# Mutating an antibody Fv against a nif11-like leader peptide

The target was a putative ribosomally synthesized peptide with a nif11-like leader from Prolixibacteraceae, or possibly one domain of it. Its binding site comprised two helical stretches and the short loop between them.

Target sequence: MAINDAMKFIRESQKDYELRKQVNQCTPDDLFEKLKALGYEFDQSEFEESINMMHVKCQFEEQANQLMQTDMWFKMLLS

Starting Fv: VH: QVQLVESGGGLIQPGGSLRLSCAASGFTISDYLMSWVRQAPGKGLEWVSVIYSEVLAKYADSVKGRFTISRDNSKNTLYLQMNSLRAEDTAVYYCAREYSSFTSLDYWGQGTLVTVSS VL: QSALTQPPSASGSPGQSVTISCTGTSSDDVGINFVSWYQQHPGKAPKLMIYEASKRPSGVPDRFSGSKSGNTASLTVSGLQAEDEADYYCSSIDMKKAIQVFGGGTKLTVL

Predicted structure:
């Protein structure tokens, strides 16, 4: 659930503008509860591990750059 | 315990080639982005290259076309093949492991010195 | 020329605080929110002290802190000790090339 949910969220947030829009409305304090309500249960360390696992499997520069931008976006939500 | 050990440095003439090795222990090298960073004597740190996967890597403009980063997962070892070496490539070369996908290098080797001189 | 500018030197007396700056050359060209800081003693490899502008890895004393404002990241070393005398480098991302860059380094002297 934890790693699998984080990886699913990463993939779906890259494709789904409306998902990103909903997540962008979160505060740091309510982010993970809102994600759980949307069907994604994971913590910050599980998100970071998932990014790293996906980064080392990138075959194209575009994939790697998009993953970097997703990670930056999510980390800004926590700040 | 995570450890990185570089080797293969030495004295080489301009135009020569050299391959650096970085043996990793305490973690699986293919699970992390791995980087080379160099430091010319008395100078600052300069990023050289990062490897993502066996088919994807990035390079600094100063070394692009001359240097190739690679790894051998069966030996848990990172490599830097350096061709067409120049005097300005003289530096201590460090390998380092990414802590996250944003250039945070949490473990470094001790470095290996490459001197390019006539 | 580095995309990240640091003062070449900084100094303080034991027990004082010193702040080292790291300024991007353009406000949108460098990921200032994702600056990392490295400490390097002579003849040794760099050590990660701060990541993501303000986070401290396990084992780094809390007298090392990071912050950011505008286009500038800062490393503050409080309660200075003799062993804090070292070179300090900031690093981040060139946002156009999606590659790592380092600042020029700051030599911190403890008087």
């Amino acid at each position: 659930m934890a790693i699998n949910d984080a990886m699913k969220f990463i993939r779906e947030s890259q494709k789904d503008y409306e998902l990103r829009k909903q997540v962008n409305q979160c505060t740091p304090d309510d982010l993970f509860e809102k994600l759980k309500a949307l069907g994604y249960e994971f913590d910050q360390s599980e998100f970071e591990e998932s990014i790293n696992m996906m980064h080392v499997k990138c075959q194209f520069e575009e994939q790697a750059n998009q993953l970097m931008q997703t990670d930056m976006w999510f980390k800004m939500l926590l700040s | 315990q995570v450890q990185l050990v570089e080797s293969g440095g030495g004295l080489i003439q301009p135009g020569g080639s050299l391959r650096l090795s970085c043996a990793a222990s305490g973690f699986t090298i293919s699970d992390y982005l791995m980087s080379w960073v160099r430091q010319a004597p008395g100078k600052g740190l300069e990023w050289v290259s990062v490897i993502y996967s066996e088919v994807l890597a990035k390079y600094a403009d100063s070394v692009k076309g001359r240097f190739t980063i690679s790894r051998d997962n069966s030996k848990n070892t990172l490599y830097l093949q350096m061709n067409s070496l120049r005097a300005e490539d003289t530096a201590v070369y460090y390998c380092a492991r990414e802590y996250s996908s944003f250039t945070s290098l949490d473990y470094w080797g001790q470095g290996t010195l490459v001197t390019v001189s006539s | 020329q580095s995309a990240l500018t640091q003062p070449p030197s900084a100094s303080g007396s034991p027990g004082q605080s010193v702040t080292i700056s790291c300024t991007g050359t353009s406000s949108d060209d460098v990921g200032i929110n994702f600056v990392s800081w490295y400490q390097q003693h002579p003849g040794k490899a760099p050590k990660l002290m701060i990541y993501e502008a303000s986070k401290r890895p396990s084992g780094v004393p809390d007298r090392f802190s990071g912050s950011k404002s505008g286009n500038t990241a800062s490393l503050t070393v409080s309660g200075l000790q003799a062993e804090d005398e070292a070179d300090y480098y900031c690093s981040s991302i060139d946002m156009k090339k999606a590659i790592q860059v380092f600042g020029g380094g700051t030599k911190l002297t403890v008087l």

Residues are numbered sequentially along each chain, without an antibody numbering scheme. All structures and binding effects were computed rather than measured, and may be mistaken.

## Heavy-chain p.Val55Arg and p.Tyr99Arg

In this variant, predicted binding was stronger than in the starting design. Arg55 packed against target Gln59, as valine had. Tyr99 had grazed target Asn52, whereas Arg99 found no steady partner, so the contacts did not explain the gain. Both mutations entered the baseline, the best design so far, from which each new variant was made.

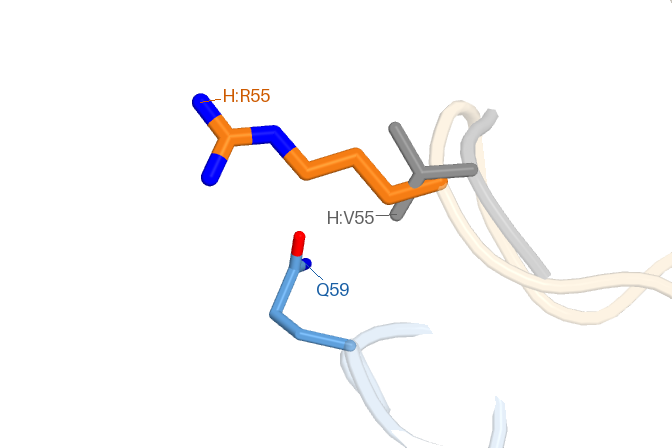
Heavy-chain p.Val55Arg, with the old side chain in gray, the new one in orange and target Gln59 in blue. Dashes in these pictures mark polar contacts in a single prediction; the discussion ignores those that don't recur across predictions.

## Heavy-chain p.Ser30Arg and p.Arg55His

For this pair, modelled binding deteriorated, and the baseline stood. Position 30 still brushed target Val56, and His55 replaced arginine against target Gln59. These unchanged contacts left the decline unexplained.

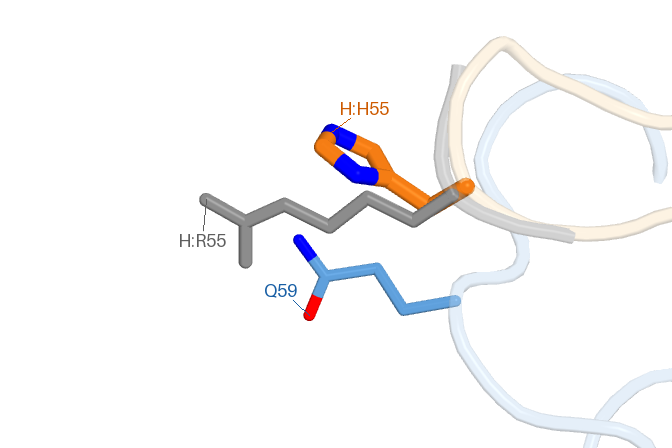
Heavy-chain p.Arg55His beside target Gln59.

## Heavy-chain p.Ser53Arg and p.Ser101Ala; light-chain p.Phe34Leu

The sequence containing these mutations was predicted to bind far more loosely and was discarded. No reliable pose emerged. In the baseline, Ser53 had hydrogen-bonded to the backbone of target Cys58, and Ser101 to target Asp71, while Phe34 had covered target Met72, Lys75 and Met76. Crowding by arginine, alanine's lack of a hydroxyl or leucine's smaller surface could each have contributed.

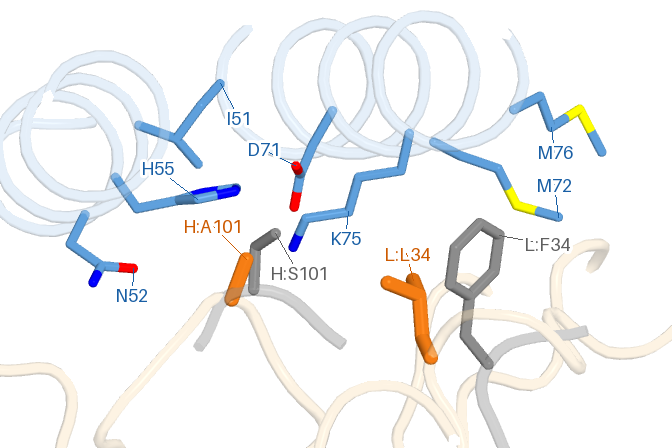
Heavy-chain p.Ser101Ala and light-chain p.Phe34Leu near target Asp71, Met72, Lys75 and Met76.

## Heavy-chain p.Tyr32Val, p.Ser53Ala and p.Phe102Asn

This variant was computed to be a far looser binder than the baseline and was dropped. Its placement was uncertain. Tyr32 had only grazed target Val56, but Ser53 had bonded to the target Cys58 backbone, and Phe102 had lain against target Asp71, Met72 and Lys75. Removing a hydroxyl and two rings together may have cost both polar and nonpolar contact.

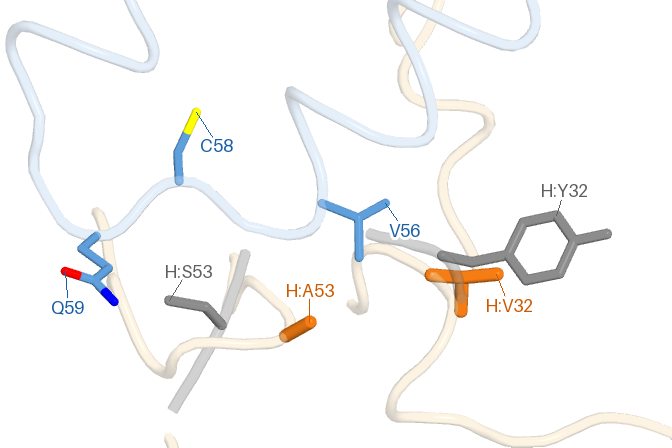
Heavy-chain p.Ser53Ala and p.Tyr32Val near target Val56, Cys58 and Gln59.

## Heavy-chain p.Arg55Ile, p.Leu56Tyr and p.Lys58Arg; light-chain p.Met95Phe

With these mutations in place, the binder fell far short of the baseline in prediction, and none was kept. Ile55 still met target Gln59, and Phe95 target Met72. Tyr56 exchanged target Cys58 for Ala64, while Arg58 kept the hydrogen bond to target Asn65 but stopped packing against Glu61.

Elsewhere, heavy-chain Phe102 lost target Asp71 and Met72, and light-chain Asn33 lost target Met76. The bulkier residues may have disturbed the fit across the interface.

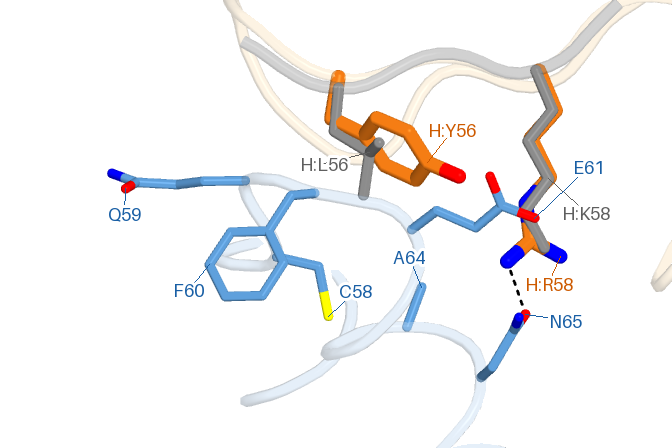
Heavy-chain p.Leu56Tyr and p.Lys58Arg near target Cys58, Glu61, Ala64 and Asn65.

## Heavy-chain p.Tyr52His, p.Arg55Thr and p.Ser101Gly; light-chain p.Phe34Tyr

In this variant, predicted binding was much weaker than in the baseline, which was retained. No dependable pose was found. Tyr52 had rested against target His55 and Ala64, and Arg55 against target Gln59; both replacements were smaller. Glycine could not reproduce serine's side-chain bond to target Asp71, and Tyr34 added a hydroxyl to a ring that had faced target Met72 and Met76. Any of these might have mattered.

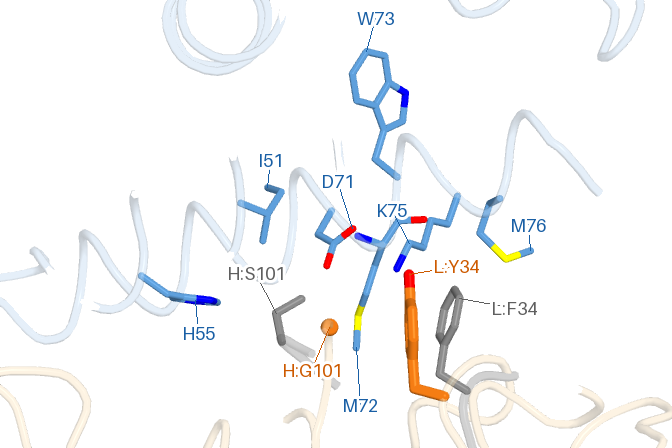
Light-chain p.Phe34Tyr and heavy-chain p.Ser101Gly, overlaid on the baseline pose near target Asp71, Met72 and Met76.

## Heavy-chain p.Leu33Pro and p.Arg55Thr

For this pair, computed binding deteriorated sharply, and neither mutation was kept. Leu33 had packed against target His55 and Val56, and Arg55 against target Gln59, but the variant could not be placed reliably. Proline restricts the backbone and may have distorted the first heavy-chain binding loop, although its effect was not isolated.

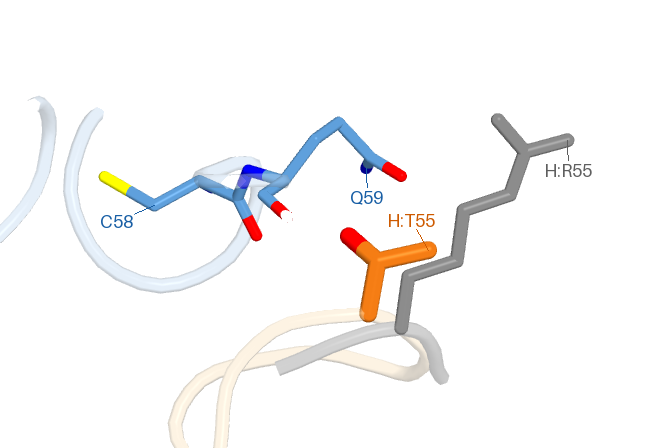
Heavy-chain p.Arg55Thr, overlaid on the baseline pose beside target Cys58 and Gln59.

## Heavy-chain p.Asp31Asn and p.Phe102Leu; light-chain p.Ser54Asn and p.Ile99Val

The sequence containing these mutations was predicted to bind more tightly and became the baseline. Leu102 packed against target Met68, whereas phenylalanine had met Asp71, Met72 and Lys75. Asn31 brushed target Asn52 as well as Val56. Neither light-chain position made steady contact before or after.

Heavy-chain Arg99 now formed a salt bridge with target Glu48 and a backbone hydrogen bond with target Asn52. Heavy-chain Ser100 also reached that glutamate, although heavy-chain Leu33 lost target Val56. The smaller leucine perhaps let the third heavy-chain loop settle against the helices, but no single mutation could be credited.

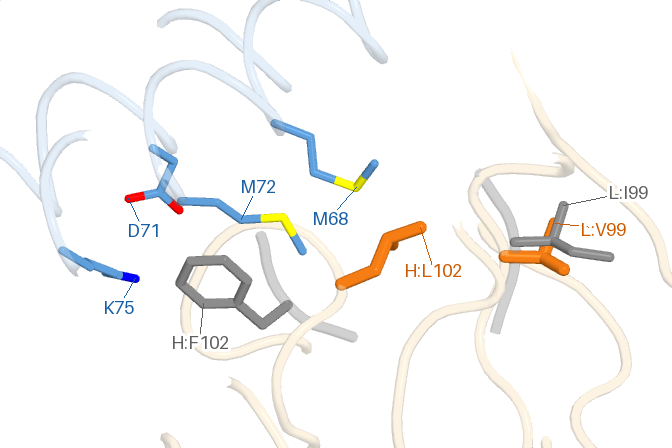
Heavy-chain p.Phe102Leu and light-chain p.Ile99Val, with target Met68, Asp71, Met72 and Lys75.

## Heavy-chain p.Tyr32Gly; light-chain p.Ile93Phe and p.Ala98Trp

This variant was modelled as a much looser binder and was set aside. It had no convincing pose. Tyr32 had grazed target Asn52 and Val56, Ile93 had packed against target Met68 and Met72, and Ala98 had skimmed target Asn65 and Met68. The new rings may have crowded that helix, while glycine may have loosened its own loop.

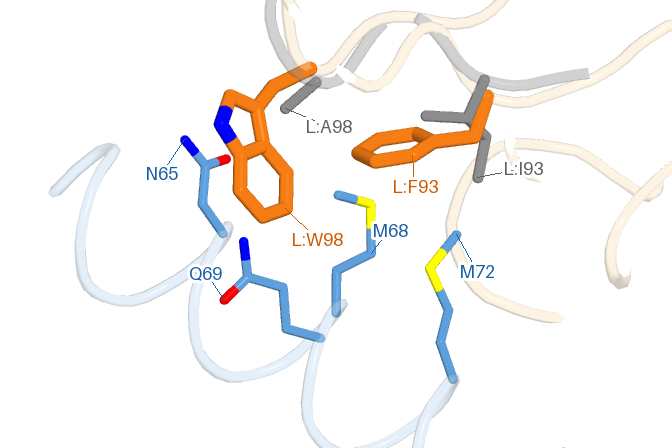
Light-chain p.Ala98Trp and p.Ile93Phe, overlaid on the baseline pose near target Asn65, Met68 and Met72.

## Heavy-chain p.Ser100Ile and p.Ser101Ala; light-chain p.Lys55Arg

With these mutations, the binder was expected to underperform the baseline greatly, and it was rejected. Ser100 had hydrogen-bonded to target Asp71 and Lys75; isoleucine kept only the packing against target Glu48. Ser101 had bonded to target Asp71 and packed against Met68; alanine merely grazed the aspartate. Light-chain position 55 still brushed target Gln44. The lost hydroxyls were the likeliest cause, since a carboxylate at an interface needs polar partners to replace water.

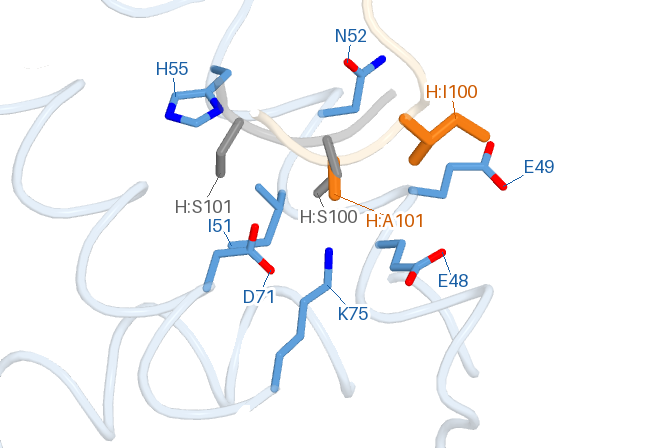
Heavy-chain p.Ser100Ile and p.Ser101Ala near target Glu48, Asp71 and Lys75.

## Heavy-chain p.Arg55Val; light-chain p.Gly31Ala and p.Ile93Val

In this variant, predicted binding was stronger than in the baseline, and all three mutations were carried forward. Ala31 packed against target Met72, where glycine had made no steady contact. Val93 retained target Met68 and Met72, and the restored Val55 retained target Gln59. Heavy-chain Ser100 stopped packing against target Glu48. A methyl group meeting a nonpolar methionine was a plausible benefit, though it was not tested alone.

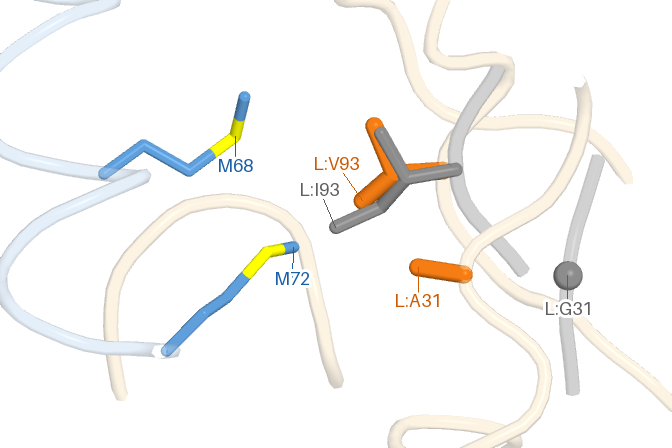
Light-chain p.Ile93Val and p.Gly31Ala beside target Met68 and Met72.

## Heavy-chain p.Val55Ile, p.Ser100Met and p.Ser101Asn

For this variant, modelled binding deteriorated greatly, so the baseline stood. No trustworthy pose remained. Val55 had met target Gln59, both serines had bonded to target Asp71, and Ser100 also to target Lys75. Methionine lacks a donor group, and asparagine, though polar, may have been too large to reproduce serine's geometry.

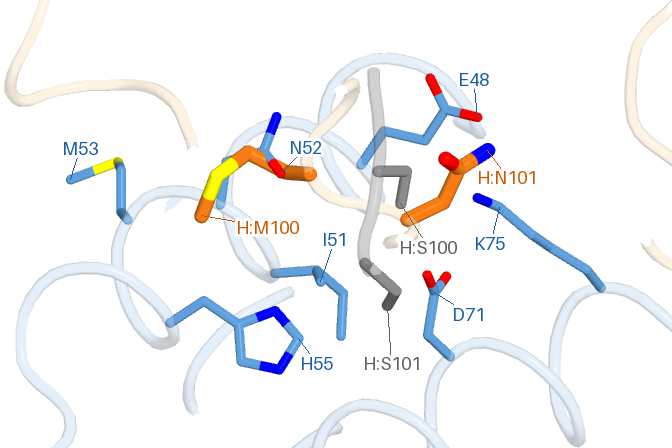
Heavy-chain p.Ser101Asn and p.Ser100Met, overlaid on the baseline pose near target Asp71 and Lys75.

## Heavy-chain p.Asn31Lys and p.Leu33Ala; light-chain p.Phe34His and p.Val93Ile

This sequence was predicted to bind far more loosely and was discarded. Position 31 still grazed target Asn52 and Val56, but Ala33 lost target His55. His34 kept target Lys75 without Met72 or Met76, and Ile93 left target Met68 and Met72 for Lys75.

The whole pose shifted. Heavy-chain Tyr52 moved from target His55 and Ala64 to Met68, heavy-chain Ser53 traded its bond to target Cys58 for packing against His55, and heavy-chain Val55 reached that cysteine. Reduced nonpolar surface at positions 33 and 34 may have let the binder slide.

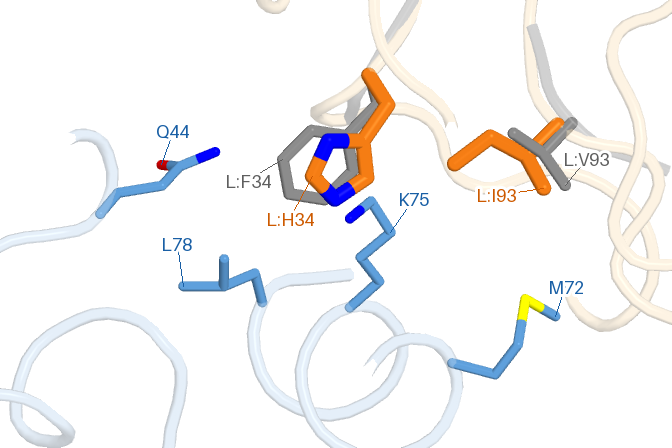
Light-chain p.Phe34His and p.Val93Ile near target Met72 and Lys75, with the baseline binder overlaid on the new pose.

## Heavy-chain p.Ser30Leu and p.Leu33Gly

This pair gave a far looser binder by computation and was dropped. Its position on the target was unresolved. Ser30 had only skimmed target Val56, whereas Leu33 had packed against target His55. As with proline and alanine, glycine plausibly removed needed support for that histidine ring.

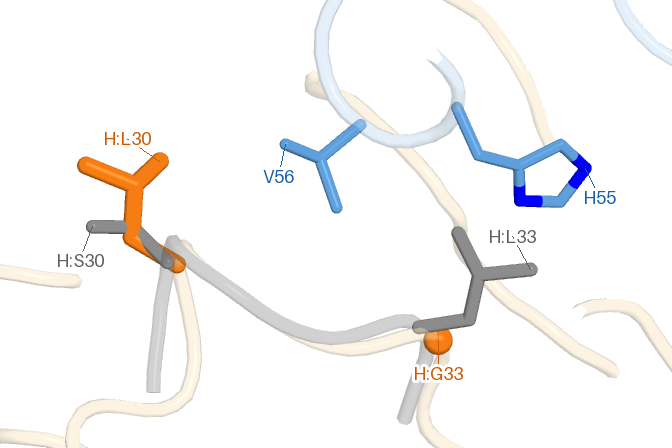
Heavy-chain p.Leu33Gly and p.Ser30Leu beside target His55 and Val56.

## Heavy-chain p.Ile29Leu and p.Ser101Ile; light-chain p.Val93Ile

With these mutations in place, the binder was predicted to trail the baseline widely, and none was retained. Position 29 still lacked steady contact, and Ile93 kept target Met68 and Met72. Ile101 packed against target Asp71 and Lys75, giving up serine's hydrogen bond to the aspartate and its contact with target Met68.

Heavy-chain Ser100 also lost its bond to target Asp71, although light-chain Ala98 gained packing against target Met68. Covering a charge while removing its polar partners was probably costly.

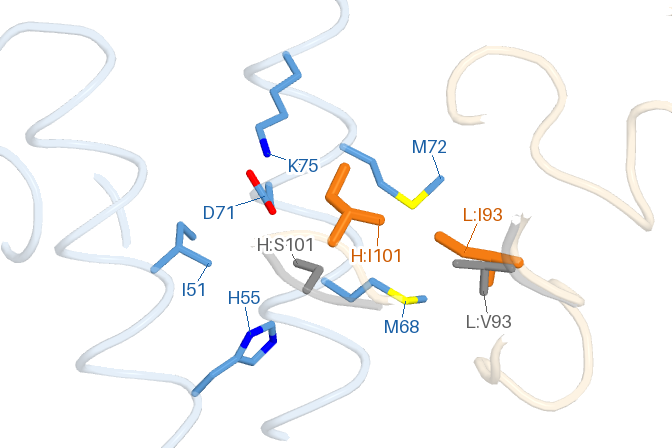
Heavy-chain p.Ser101Ile and light-chain p.Val93Ile near target Met68, Asp71, Met72 and Lys75.

## Heavy-chain p.Leu33Thr and p.Tyr52Asn; light-chain p.Ala31Asp

In this variant, computed binding was much weaker than in the baseline, which stayed. No reliable complex was obtained. Leu33 and Tyr52 had both packed against target His55, Tyr52 also against target Ala64, and Ala31 against target Met72. Polar or charged replacements presumably suited these packing roles poorly.

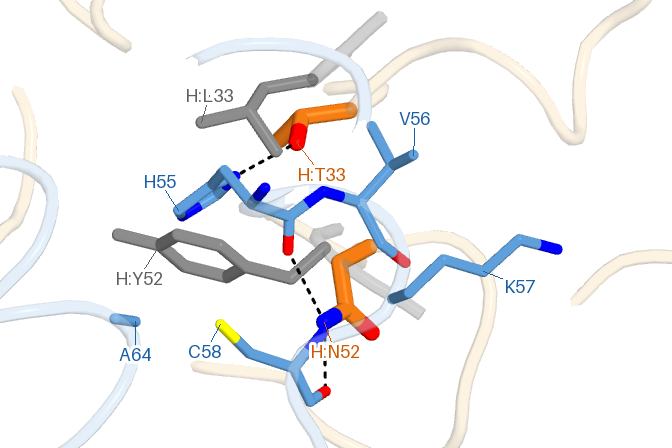
Heavy-chain p.Tyr52Asn and p.Leu33Thr near target His55, Val56 and Ala64.

## Heavy-chain p.Glu98Asp and p.Ser104Ala

For this pair, predicted binding remained about the same. Neither position made steady target contact before or after, which probably explained why these conservative mutations were tolerated. The baseline was kept.

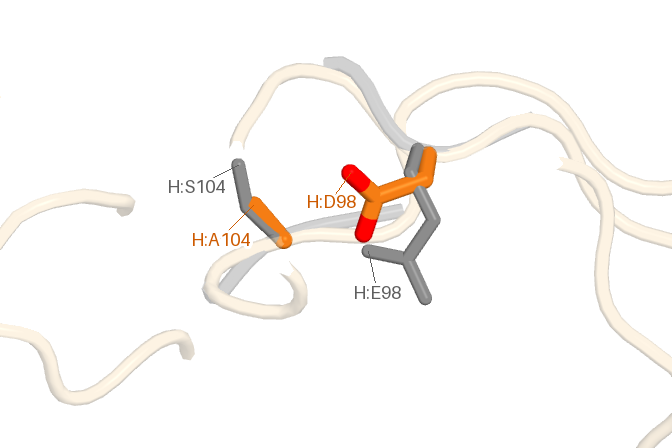
Heavy-chain p.Glu98Asp and p.Ser104Ala, with no target residue close enough to be drawn.

## Heavy-chain p.Tyr52Leu, p.Leu56Tyr and p.Thr103Asn

The sequence containing these mutations was expected to bind far more loosely and was rejected. Its pose was uncertain. Tyr52 had met target His55 and Ala64, Leu56 had lain along target Cys58 through Glu61, and Thr103 had grazed target Met72. Exchanging tyrosine and leucine preserved their combined bulk, suggesting that shape at each position mattered.

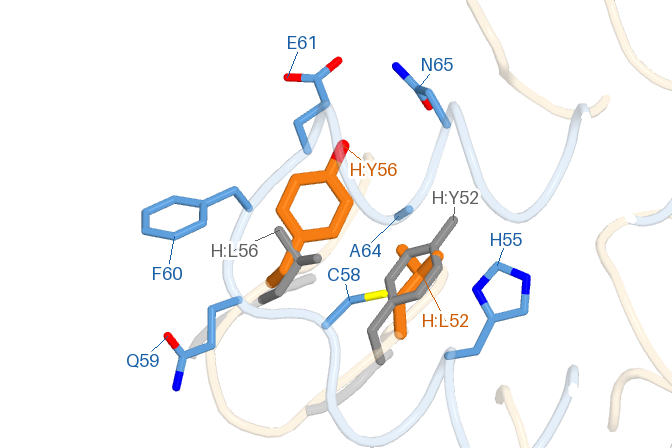
Heavy-chain p.Leu56Tyr and p.Tyr52Leu near target His55, Cys58, Gln59, Phe60, Glu61 and Ala64.

## The resulting design

The best design carried heavy-chain p.Asp31Asn, p.Tyr99Arg and p.Phe102Leu with light-chain p.Gly31Ala, p.Ser54Asn, p.Ile93Val and p.Ile99Val. Its predicted binding was far better than that of the starting Fv, and its interface was modelled with confidence.

Final Fv: VH: QVQLVESGGGLIQPGGSLRLSCAASGFTISNYLMSWVRQAPGKGLEWVSVIYSEVLAKYADSVKGRFTISRDNSKNTLYLQMNSLRAEDTAVYYCARERSSLTSLDYWGQGTLVTVSS VL: QSALTQPPSASGSPGQSVTISCTGTSSDDVAINFVSWYQQHPGKAPKLMIYEANKRPSGVPDRFSGSKSGNTASLTVSGLQAEDEADYYCSSVDMKKAVQVFGGGTKLTVL

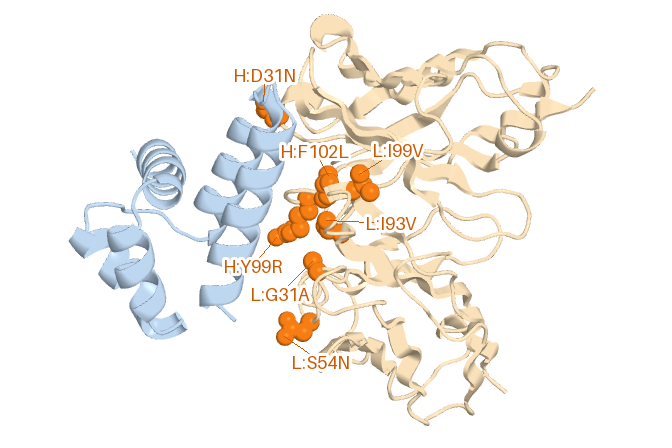
The final complex, with the target in pale blue, the binder in pale orange and side chains differing from the start as orange spheres.

## What the target asked of a binder

Because mutations came in groups, individual preferences remained inferences. Around the target's loop, the predictions favored heavy-chain Leu33 and aromatic Tyr52 against target His55, and a small hydroxyl at heavy-chain 53 for the target Cys58 backbone. Heavy-chain Leu56 lay along the loop, and heavy-chain Lys58 reached target Glu61 and Asn65. Either valine or arginine served at heavy-chain 55.

At the target's charged patch, they favored heavy-chain Arg99 opposite target Glu48, and serines at heavy-chain 100 and 101 to satisfy target Asp71 and Lys75. Over target Met68, Met72 and Met76, they favored nonpolar light-chain packing from compact Ala31 and Val93, aromatic Phe34 and flexible Met95.

The predictions disfavored variants that shortened heavy-chain Leu33, replaced heavy-chain Tyr52 or light-chain Phe34, added large rings beside the target methionines, or removed the serine hydroxyls facing target Asp71.